Client: The target is UPF0311 protein SAMN03080599_02061, from Eubacteriales.
Target sequence: MMLETDLIMTLKVDIGAHQIVGDTVKGHLKVIPITGGSFEGPGMKGRVIPGGADWNSLIGGKLRHVFAKYTIETDDGELISIENEGYGEDTEPKPFIRTVPRFTVREGSPYDYLRSGVFVGSLKKGDGEFVEIQIFKLR
Starting minibinder sequence: MDEFLEKLRAEMKKYGFTEDEIDIAPELFDKLIDTGDLSYLAKIIVLLYVANPEHADEILDMVVAEAERRAANGESPVDFNLN
Every structure and every binding effect discussed here comes from computation, with modelled interfaces scored to predict the outcome, and none of it has been measured. Trial 1 makes three mutations in the starting binder: E21→K/I24→V/A51→Q. How do they do?

Consultant: Predicted affinity falls sharply, so the starting design remains the incumbent. In that design, E21 on helix 2 forms a salt bridge with target K62, its neighbor I24 packs against target Y87, and A51 on helix 3 makes a hydrogen bond to K62 through its backbone. With the mutations, the model no longer settles on a reliable placement for the binder. One likely contributor is charge: K21 would bring a positive group towards the positive K62, where E21 had been attracted to it. The three changes were made together, so their shares can't be separated.

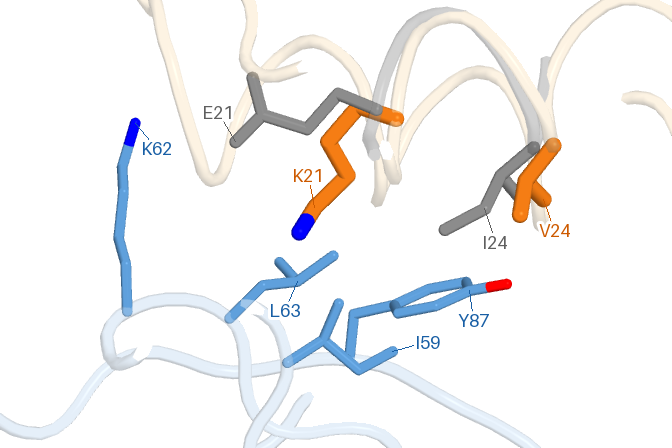
Binder mutations I24→V and E21→K, laid onto the earlier design's pose, with target residues I59, K62, L63 and Y87; old side chains are gray, new ones orange and the target's blue. Throughout, dashed lines are the polar contacts of just the one model drawn; the text follows the consensus of the predictions, so the two can differ.

Client: Trial 2 also works from the starting design, with Y40→D/A51→V/V64→L. Positions 40 and 51 are on helix 3 and 64 is on helix 4. What happens?

Consultant: The calculation favors this combination, a plain predicted gain, and all three mutations are carried forward in the new incumbent. The clearest new contact is V51 against target L63, replacing the backbone hydrogen bond that A51 made to K62. Y40 only grazed target R102, and D40 has no lasting contact; position 64 touches nothing on the target before or after. There are losses too: D20 leaves target I59, E21 gives up its salt bridge with K62, and L47 moves off L63. A larger nonpolar side chain meeting a nonpolar leucine may outweigh them, but no trial isolates A51→V.

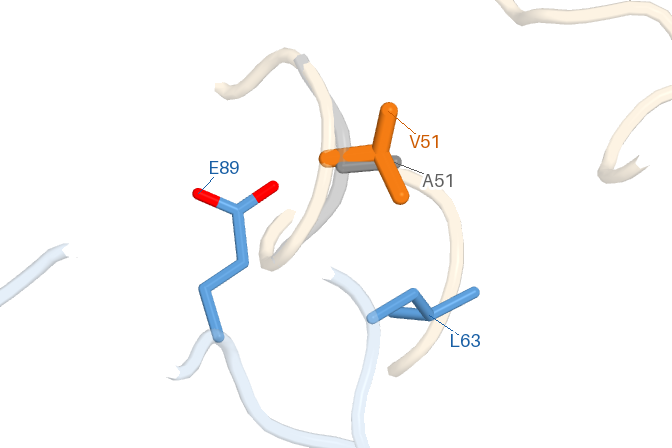
Binder mutation A51→V, with target residues L63 and E89.

Client: In trial 3 the incumbent takes one mutation on helix 2, I24→K. Does a lysine work there?

Consultant: It is strongly disfavored by the calculation, and the incumbent stands. I24 rests its nonpolar side chain on target Y87. With K24, the model finds no dependable way to seat the binder. The probable reason is that lysine puts a charge where a greasy side chain had been covering an aromatic ring. As the only change, I24→K accounts for the whole predicted loss.

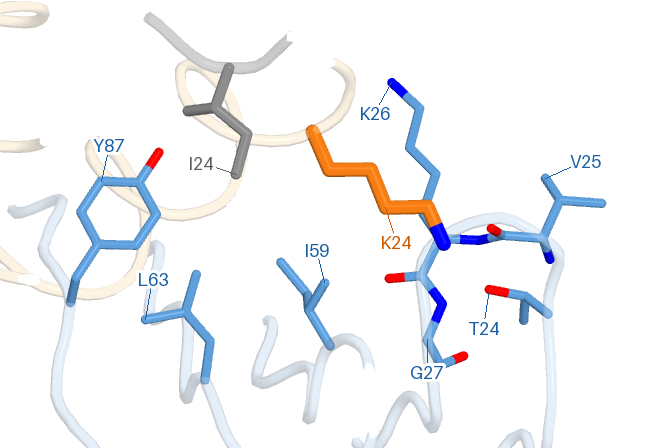
Binder mutation I24→K, laid onto the earlier design's pose, with nearby target residues including I59, L63 and Y87.

Client: Trial 4 gives the incumbent E21→Q/L38→H/V46→M. What does the prediction say?

Consultant: It is predicted to be strongly deleterious, and nothing is kept. The contacts do not simply vanish. Q21 swaps E21's packing on target L63 for a side-chain hydrogen bond to the backbone of I59, while H38 merely brushes V118, as L38 did. V50 even gains contact with L63. The notable shift is at 46, on helix 3: V46 packs on target Y87 and R98, whereas M46 reaches R98, T99, V100 and V120 and leaves Y87. The longer methionine may sacrifice a valuable contact with the tyrosine, though the blame can't be assigned among the three.

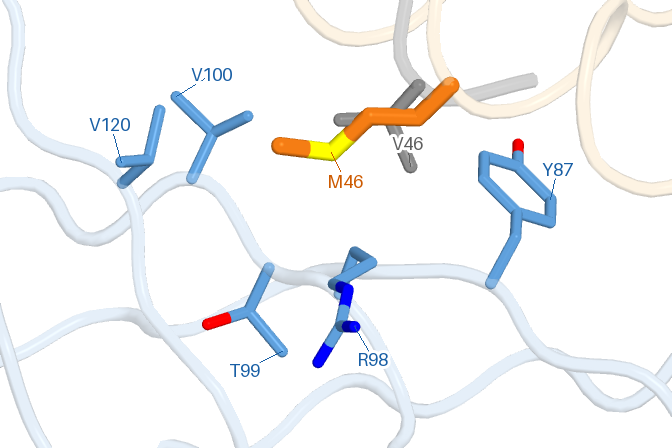
Binder mutation V46→M, with target residues Y87, R98, T99, V100 and V120.

Client: Trial 5 returns to the incumbent and applies L28→M/D37→N/V46→K. How does that group fare?

Consultant: Predicted affinity drops a long way, and the incumbent is unchanged. L28 on helix 2 has only a marginal touch on target Y87. D37, in a loop, forms a salt bridge with target R102, and V46 packs on Y87 and R98. Once mutated, the binder has no trustworthy modelled placement. Charge offers a reasonable explanation: N37 can't supply the negative partner for R102, and K46 sets a positive charge near the positive R98. The trial can't say which matters more.

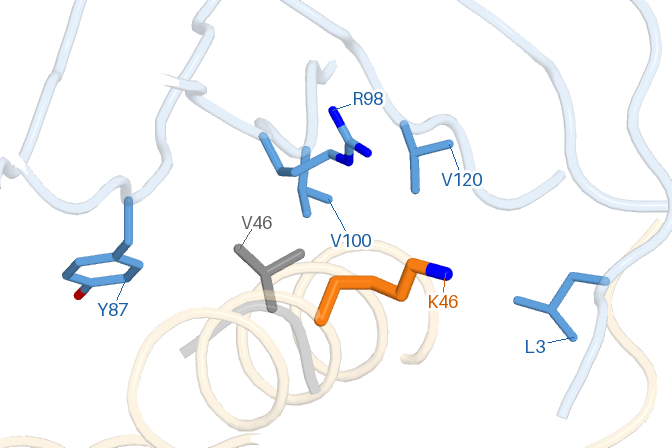
Binder mutation V46→K, laid onto the earlier design's pose, with target residues L3, Y87, R98, V100 and V120.

Client: For trial 6, three nonpolar residues of the incumbent shrink at once: I24→S/V46→A/V50→A. What is the result?

Consultant: A large predicted loss, so none of them is adopted. All three positions pack on target Y87 in the incumbent; V46 also covers R98, and V50 also lies against G88 and E89. The mutant gives no reliable pose from which to read new contacts. The likely trouble is lost size, plus added polarity at S24, which together would leave the tyrosine poorly covered. How much each position contributes remains open.

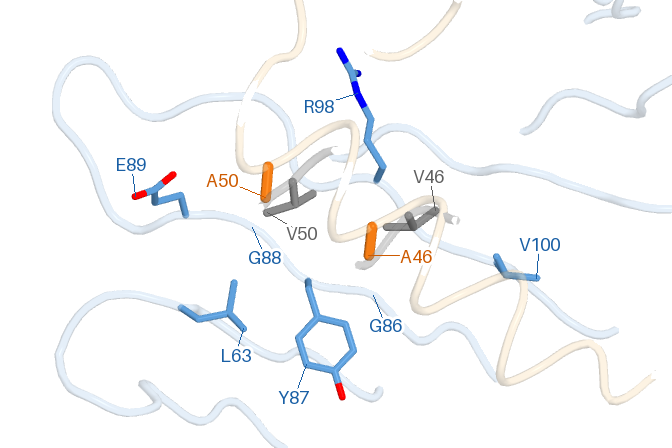
Binder mutations V50→A and V46→A, with target residues including L63, Y87, G88, E89 and R98.

Client: Trial 7 makes a single mutation in the incumbent, V46→I. Does the extra carbon matter?

Consultant: It is predicted to be neutral, and the incumbent keeps its valine. I46 holds the contacts V46 had with target Y87 and R98 and adds T99. Isoleucine is similar in shape and equally nonpolar, which probably explains why the site accepts it, but the added contact brings no predicted benefit.

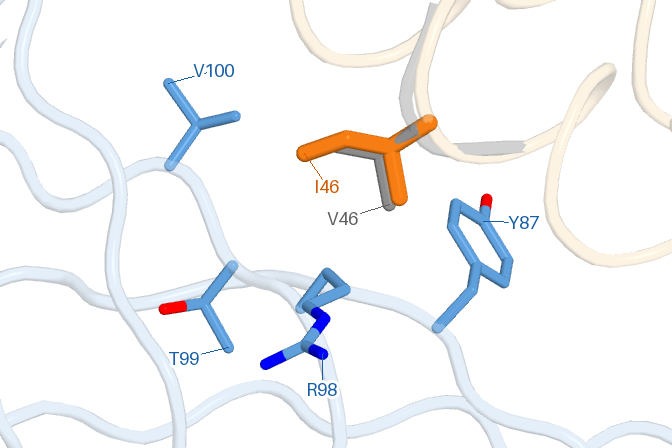
Binder mutation V46→I, with target residues Y87, R98, T99 and V100.

Client: Next to it on helix 3, trial 8 changes L47→F in the incumbent. What does an aromatic ring do there?

Consultant: The calculation favors it, with a plain predicted gain, and L47→F joins the incumbent. L47 packs on target Y87 alone; F47 keeps that contact and also packs on L63. The larger aromatic side chain probably covers more of this nonpolar patch. Since nothing else was changed, the gain belongs to this mutation.

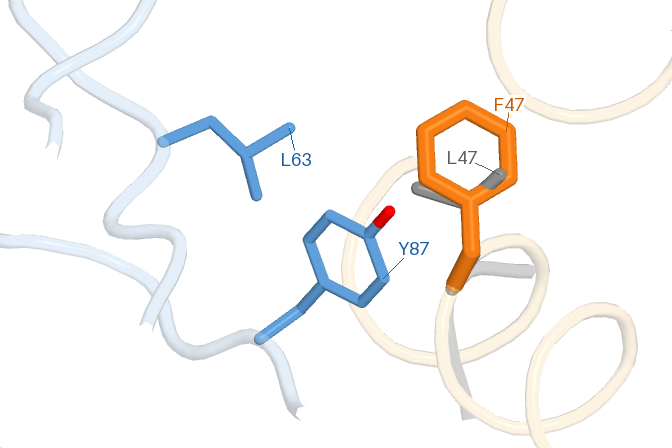
Binder mutation L47→F, with target residues L63 and Y87.

Client: Trial 9 adds charge to the updated incumbent with T18→D/K31→R/L38→K. Do these help?

Consultant: There is no meaningful change in predicted affinity, so the incumbent stays as it is. On paper the contacts improve. T18, in a loop, barely reached target K62, but D18 forms a salt bridge with it. K31 had no lasting contact, while R31 pairs with target E85. The unmutated E27 also gains a salt bridge, with target K26, and K38 grazes V118 much as L38 did. The contacts don't explain why so many new charge pairs bring no predicted gain.

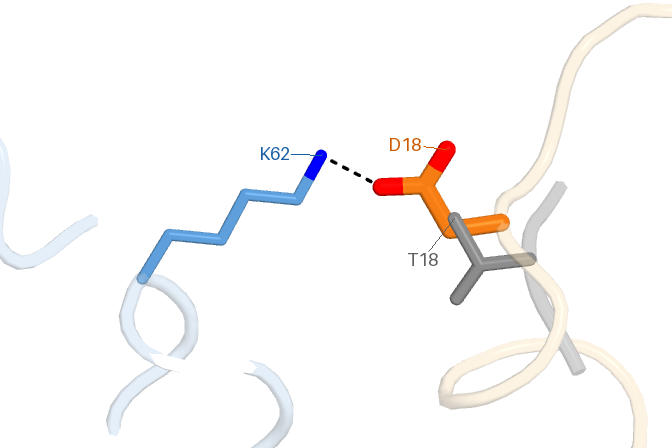
Binder mutation T18→D, with target residue K62.

Client: Trial 10 puts an acid in the middle of helix 3 of the incumbent, V46→E. With target R98 nearby, is that tolerated?

Consultant: No, this single mutation is heavily disfavored by the calculation, and V46 is retained. The valine packs on target Y87 and R98; with E46, the modelled placement is no longer reliable. An attraction to R98 might have been expected, but it evidently doesn't rescue the design. The likelier issue is a charged group set into a contact that had been nonpolar.

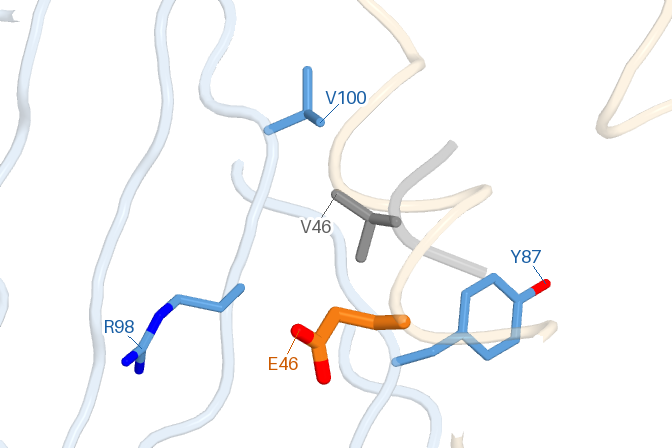
Binder mutation V46→E, with target residues Y87, R98 and V100.

Client: Trial 11 mutates helix 1 of the incumbent, E11→K. What does the prediction give?

Consultant: A steep fall in predicted affinity, and E11 stays. Neither E11 nor K11 has a lasting contact with the target, yet the modelled binder shifts in its position on the target. The effect must therefore be indirect, and the contacts don't show how it arises.

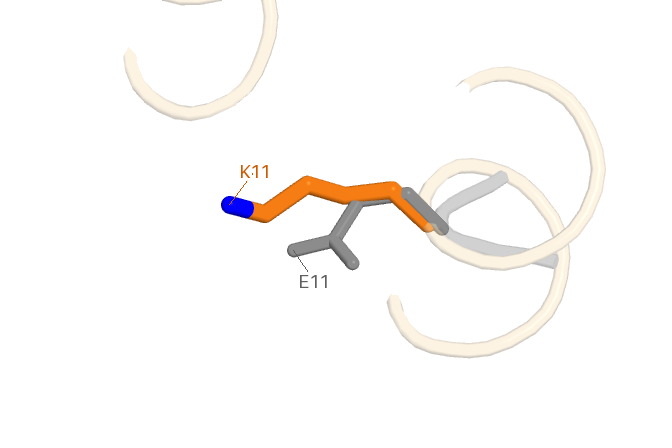
Binder mutation E11→K, with the old binder laid onto the new pose and no target residue close enough to be drawn.

Client: Trial 12 stays on helix 1 with the opposite swap of charge, K7→E in the incumbent. Is the outcome any different?

Consultant: This too is predicted to be strongly deleterious, and K7 remains. K7 doesn't contact the target in the incumbent, and the mutant has no dependable placement to compare with it. Again, the contacts offer no explanation.

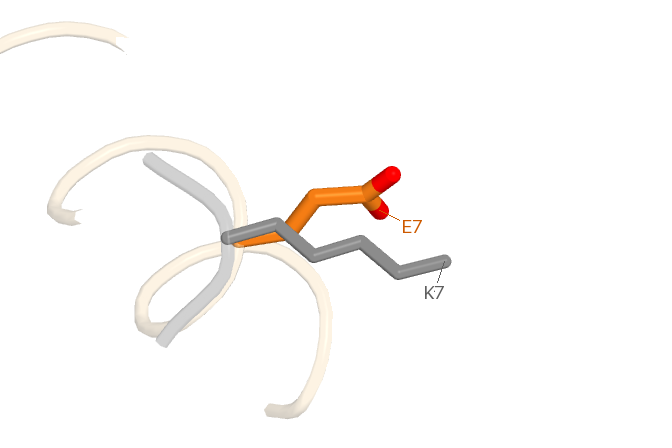
Binder mutation K7→E, laid onto the earlier design's pose, with no target residue close enough to be drawn.

Client: Trial 13 tries three conservative changes in the incumbent: I24→V/S39→N/K43→R. Are they close enough to the originals?

Consultant: Not according to the calculation, which gives a plain predicted loss; the incumbent holds. V24 still packs on target Y87, and N39 keeps S39's contact with R102 while adding V100. K43 packs on target E85 and V100 and forms a salt bridge with E85. R43 keeps the salt bridge but not the packing, and it sits close to the like-charged R102, a plausible source of strain. Elsewhere V46 loses Y87 and V51 loses L63, while D20 gains I59 and V50 gains R98; E21 also ends up near the like-charged E89. The three mutations can't be ranked.

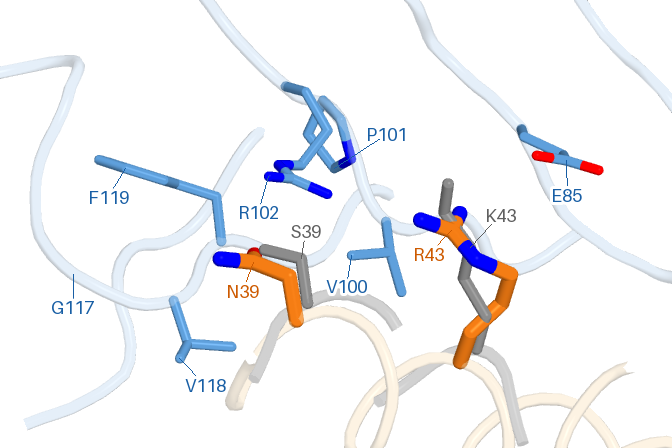
Binder mutations S39→N and K43→R, with target residues including E85, V100, R102 and V118.

Client: Trial 14 applies E27→D/A42→M/F47→Y to the incumbent. What comes of it?

Consultant: Predicted affinity falls, by a plain margin, and the incumbent is kept. M42 reaches further than A42, packing on target V118 and V120 as well as V100. Y47 retains Y87 but loses L63, perhaps because its polar hydroxyl suits a nonpolar leucine less well. V46 also comes away from Y87. Position 27 touches nothing either way. Other contacts appear, including D20 on I59, L38 on V118 and a D40 salt bridge with R102, but they don't prevent the predicted loss. Its source can't be pinned to one mutation.

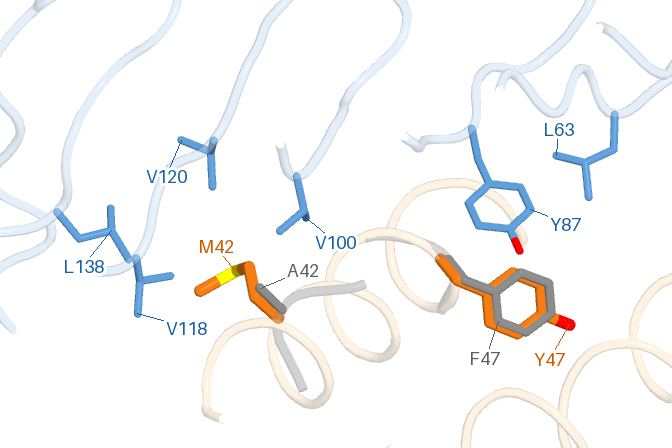
Binder mutations A42→M and F47→Y, with target residues including L63, Y87, V100, V118 and V120.

Client: Trial 15 combines T18→D/F47→L/D79→A in the incumbent. Where does that land?

Consultant: It is disfavored, a plain predicted loss, so F47 stays. L47 still packs on target L63 and Y87, but it is smaller and lacks the aromatic ring, which fits the gain predicted when L47→F was made alone. D18 finds no lasting partner here, and position 79, in a loop, has none before or after. D20 also loses its packing on target G60. The result agrees with a preference for phenylalanine without proving it, because three mutations moved together.

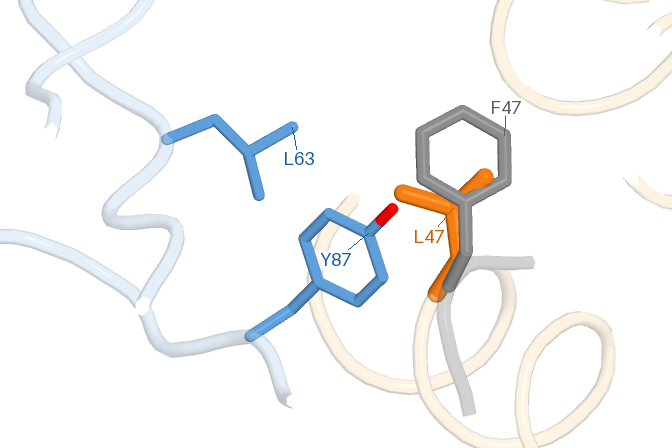
Binder mutation F47→L, with target residues L63 and Y87.

Client: Trial 16 changes L32→F on helix 2 of the incumbent. Does a residue off the interface make a difference?

Consultant: Hardly any: it is predicted to be neutral, and L32 is kept. Position 32 doesn't touch the target with either side chain, but contacts elsewhere are rearranged. I24 and V46 lose target Y87, and D20 exchanges G60 for I59. D40 gains a salt bridge with R102, while K43 comes close to that same positive residue. Why this balances out is not clear from the contacts.

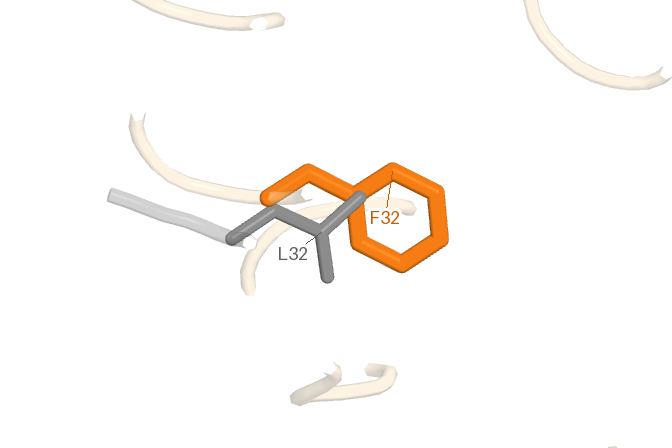
Binder mutation L32→F, with no target residue close enough to be drawn.

Client: Trial 17 tests D37→N by itself in the incumbent. What does removing that one charge do?

Consultant: It brings a large predicted loss, and D37 stays. The aspartate's salt bridge with target R102 can't be made by the uncharged asparagine, and the modelled placement becomes unreliable. Losing that attraction is the natural explanation. It also means that D37→N could account for much of the loss in trial 5, although V46→K may have added to it.

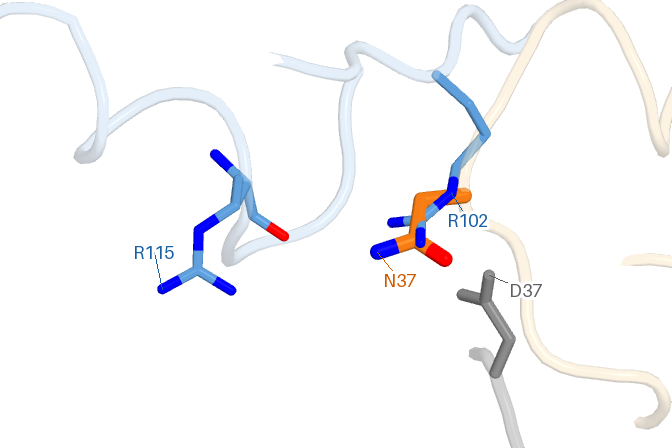
Binder mutation D37→N, laid onto the earlier design's pose, with target residues R102 and R115.

Client: Trial 18 places the largest side chain on helix 3 of the incumbent, A42→W. Can the site take it?

Consultant: It is predicted to be strongly deleterious, and the alanine remains. W42 actually touches more of the target than A42 does: L3, V118 and L138 as well as V100. The cost shows up around it, as D20 leaves G60, S39 leaves R102, and V46 trades Y87 for V100. V50 picks up R98, and E21 sits near the like-charged E89. Tryptophan is probably too bulky here, pushing its neighbors out of better contacts.

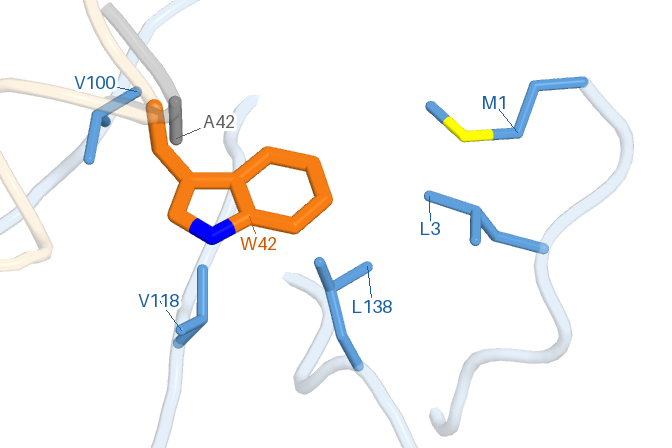
Binder mutation A42→W, with target residues M1, L3, V100, V118 and L138.

Client: Trial 19 makes L38→V/S39→P/K43→L in the incumbent. What is predicted?

Consultant: A large loss, and all three are rejected. L38 only skims target V118, but S39 packs on R102, and K43 combines packing on E85 and V100 with a salt bridge to E85. The mutant has no dependable modelled placement. L43 has no charge to offer E85, which may be part of the problem, though the trial doesn't separate it from the other two changes.

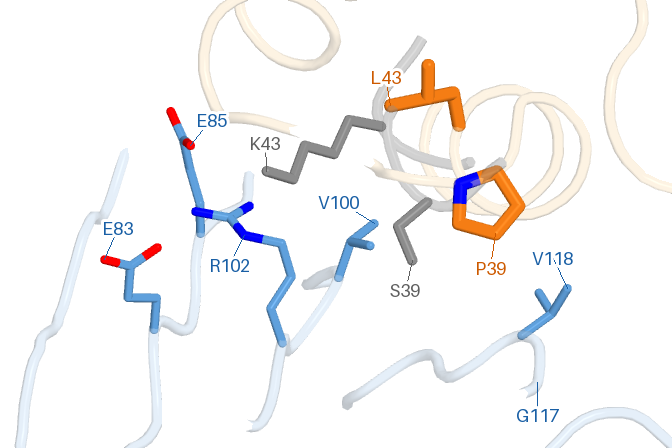
Binder mutations S39→P and K43→L, with target residues including E85, V100, R102 and V118.

Client: Which design finishes as the best?

Consultant: The incumbent from trial 8, which is the starting design with Y40→D/A51→V/V64→L and then L47→F. Its predicted gain over the start is large.
Final sequence: MDEFLEKLRAEMKKYGFTEDEIDIAPELFDKLIDTGDLSDLAKIIVFLYVVNPEHADEILDMVLAEAERRAANGESPVDFNLN

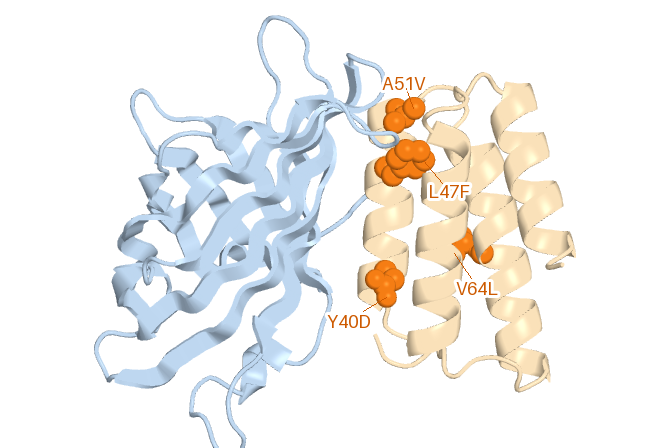
The whole final complex, with the target in pale blue, the binder in pale orange and the side chains that differ from the start as orange spheres.

Client: What, then, does this target want from a binder?

Consultant: The predictions favor a nonpolar face centered on target Y87 and L63, flanked by well-placed charges. Binder positions 24, 46, 47, 50 and 51 supply that face. At 24, isoleucine is the safe choice: lysine alone is strongly disfavored, while valine and serine appear only in losing groups. At 46, valine and isoleucine score alike, but glutamate alone fails badly, and lysine, alanine and methionine all belong to losing combinations. Position 47 favors phenylalanine over leucine, the clearest single gain. Valine at 50 and 51 looks suitable, with less certainty, because neither was tested alone.

Around that face, position 37 needs the negative charge of aspartate for target R102; asparagine alone is enough for a large predicted loss. Lysine at 43 serves both target E85 and V100, and the arginine and leucine substitutions occur only in groups that lose. Position 42, against V100, should stay small: tryptophan alone is strongly disfavored, and methionine was in a losing group.

So the things to avoid are charge against Y87, bulk at 42 and a neutral residue at 37. Extra contacts are no guarantee, since new salt bridges brought no predicted gain in trial 9 and tryptophan's wider reach came with a large loss. Nor are positions away from the interface free to change: E11→K and K7→E are both strongly disfavored, for reasons the contacts leave unexplained.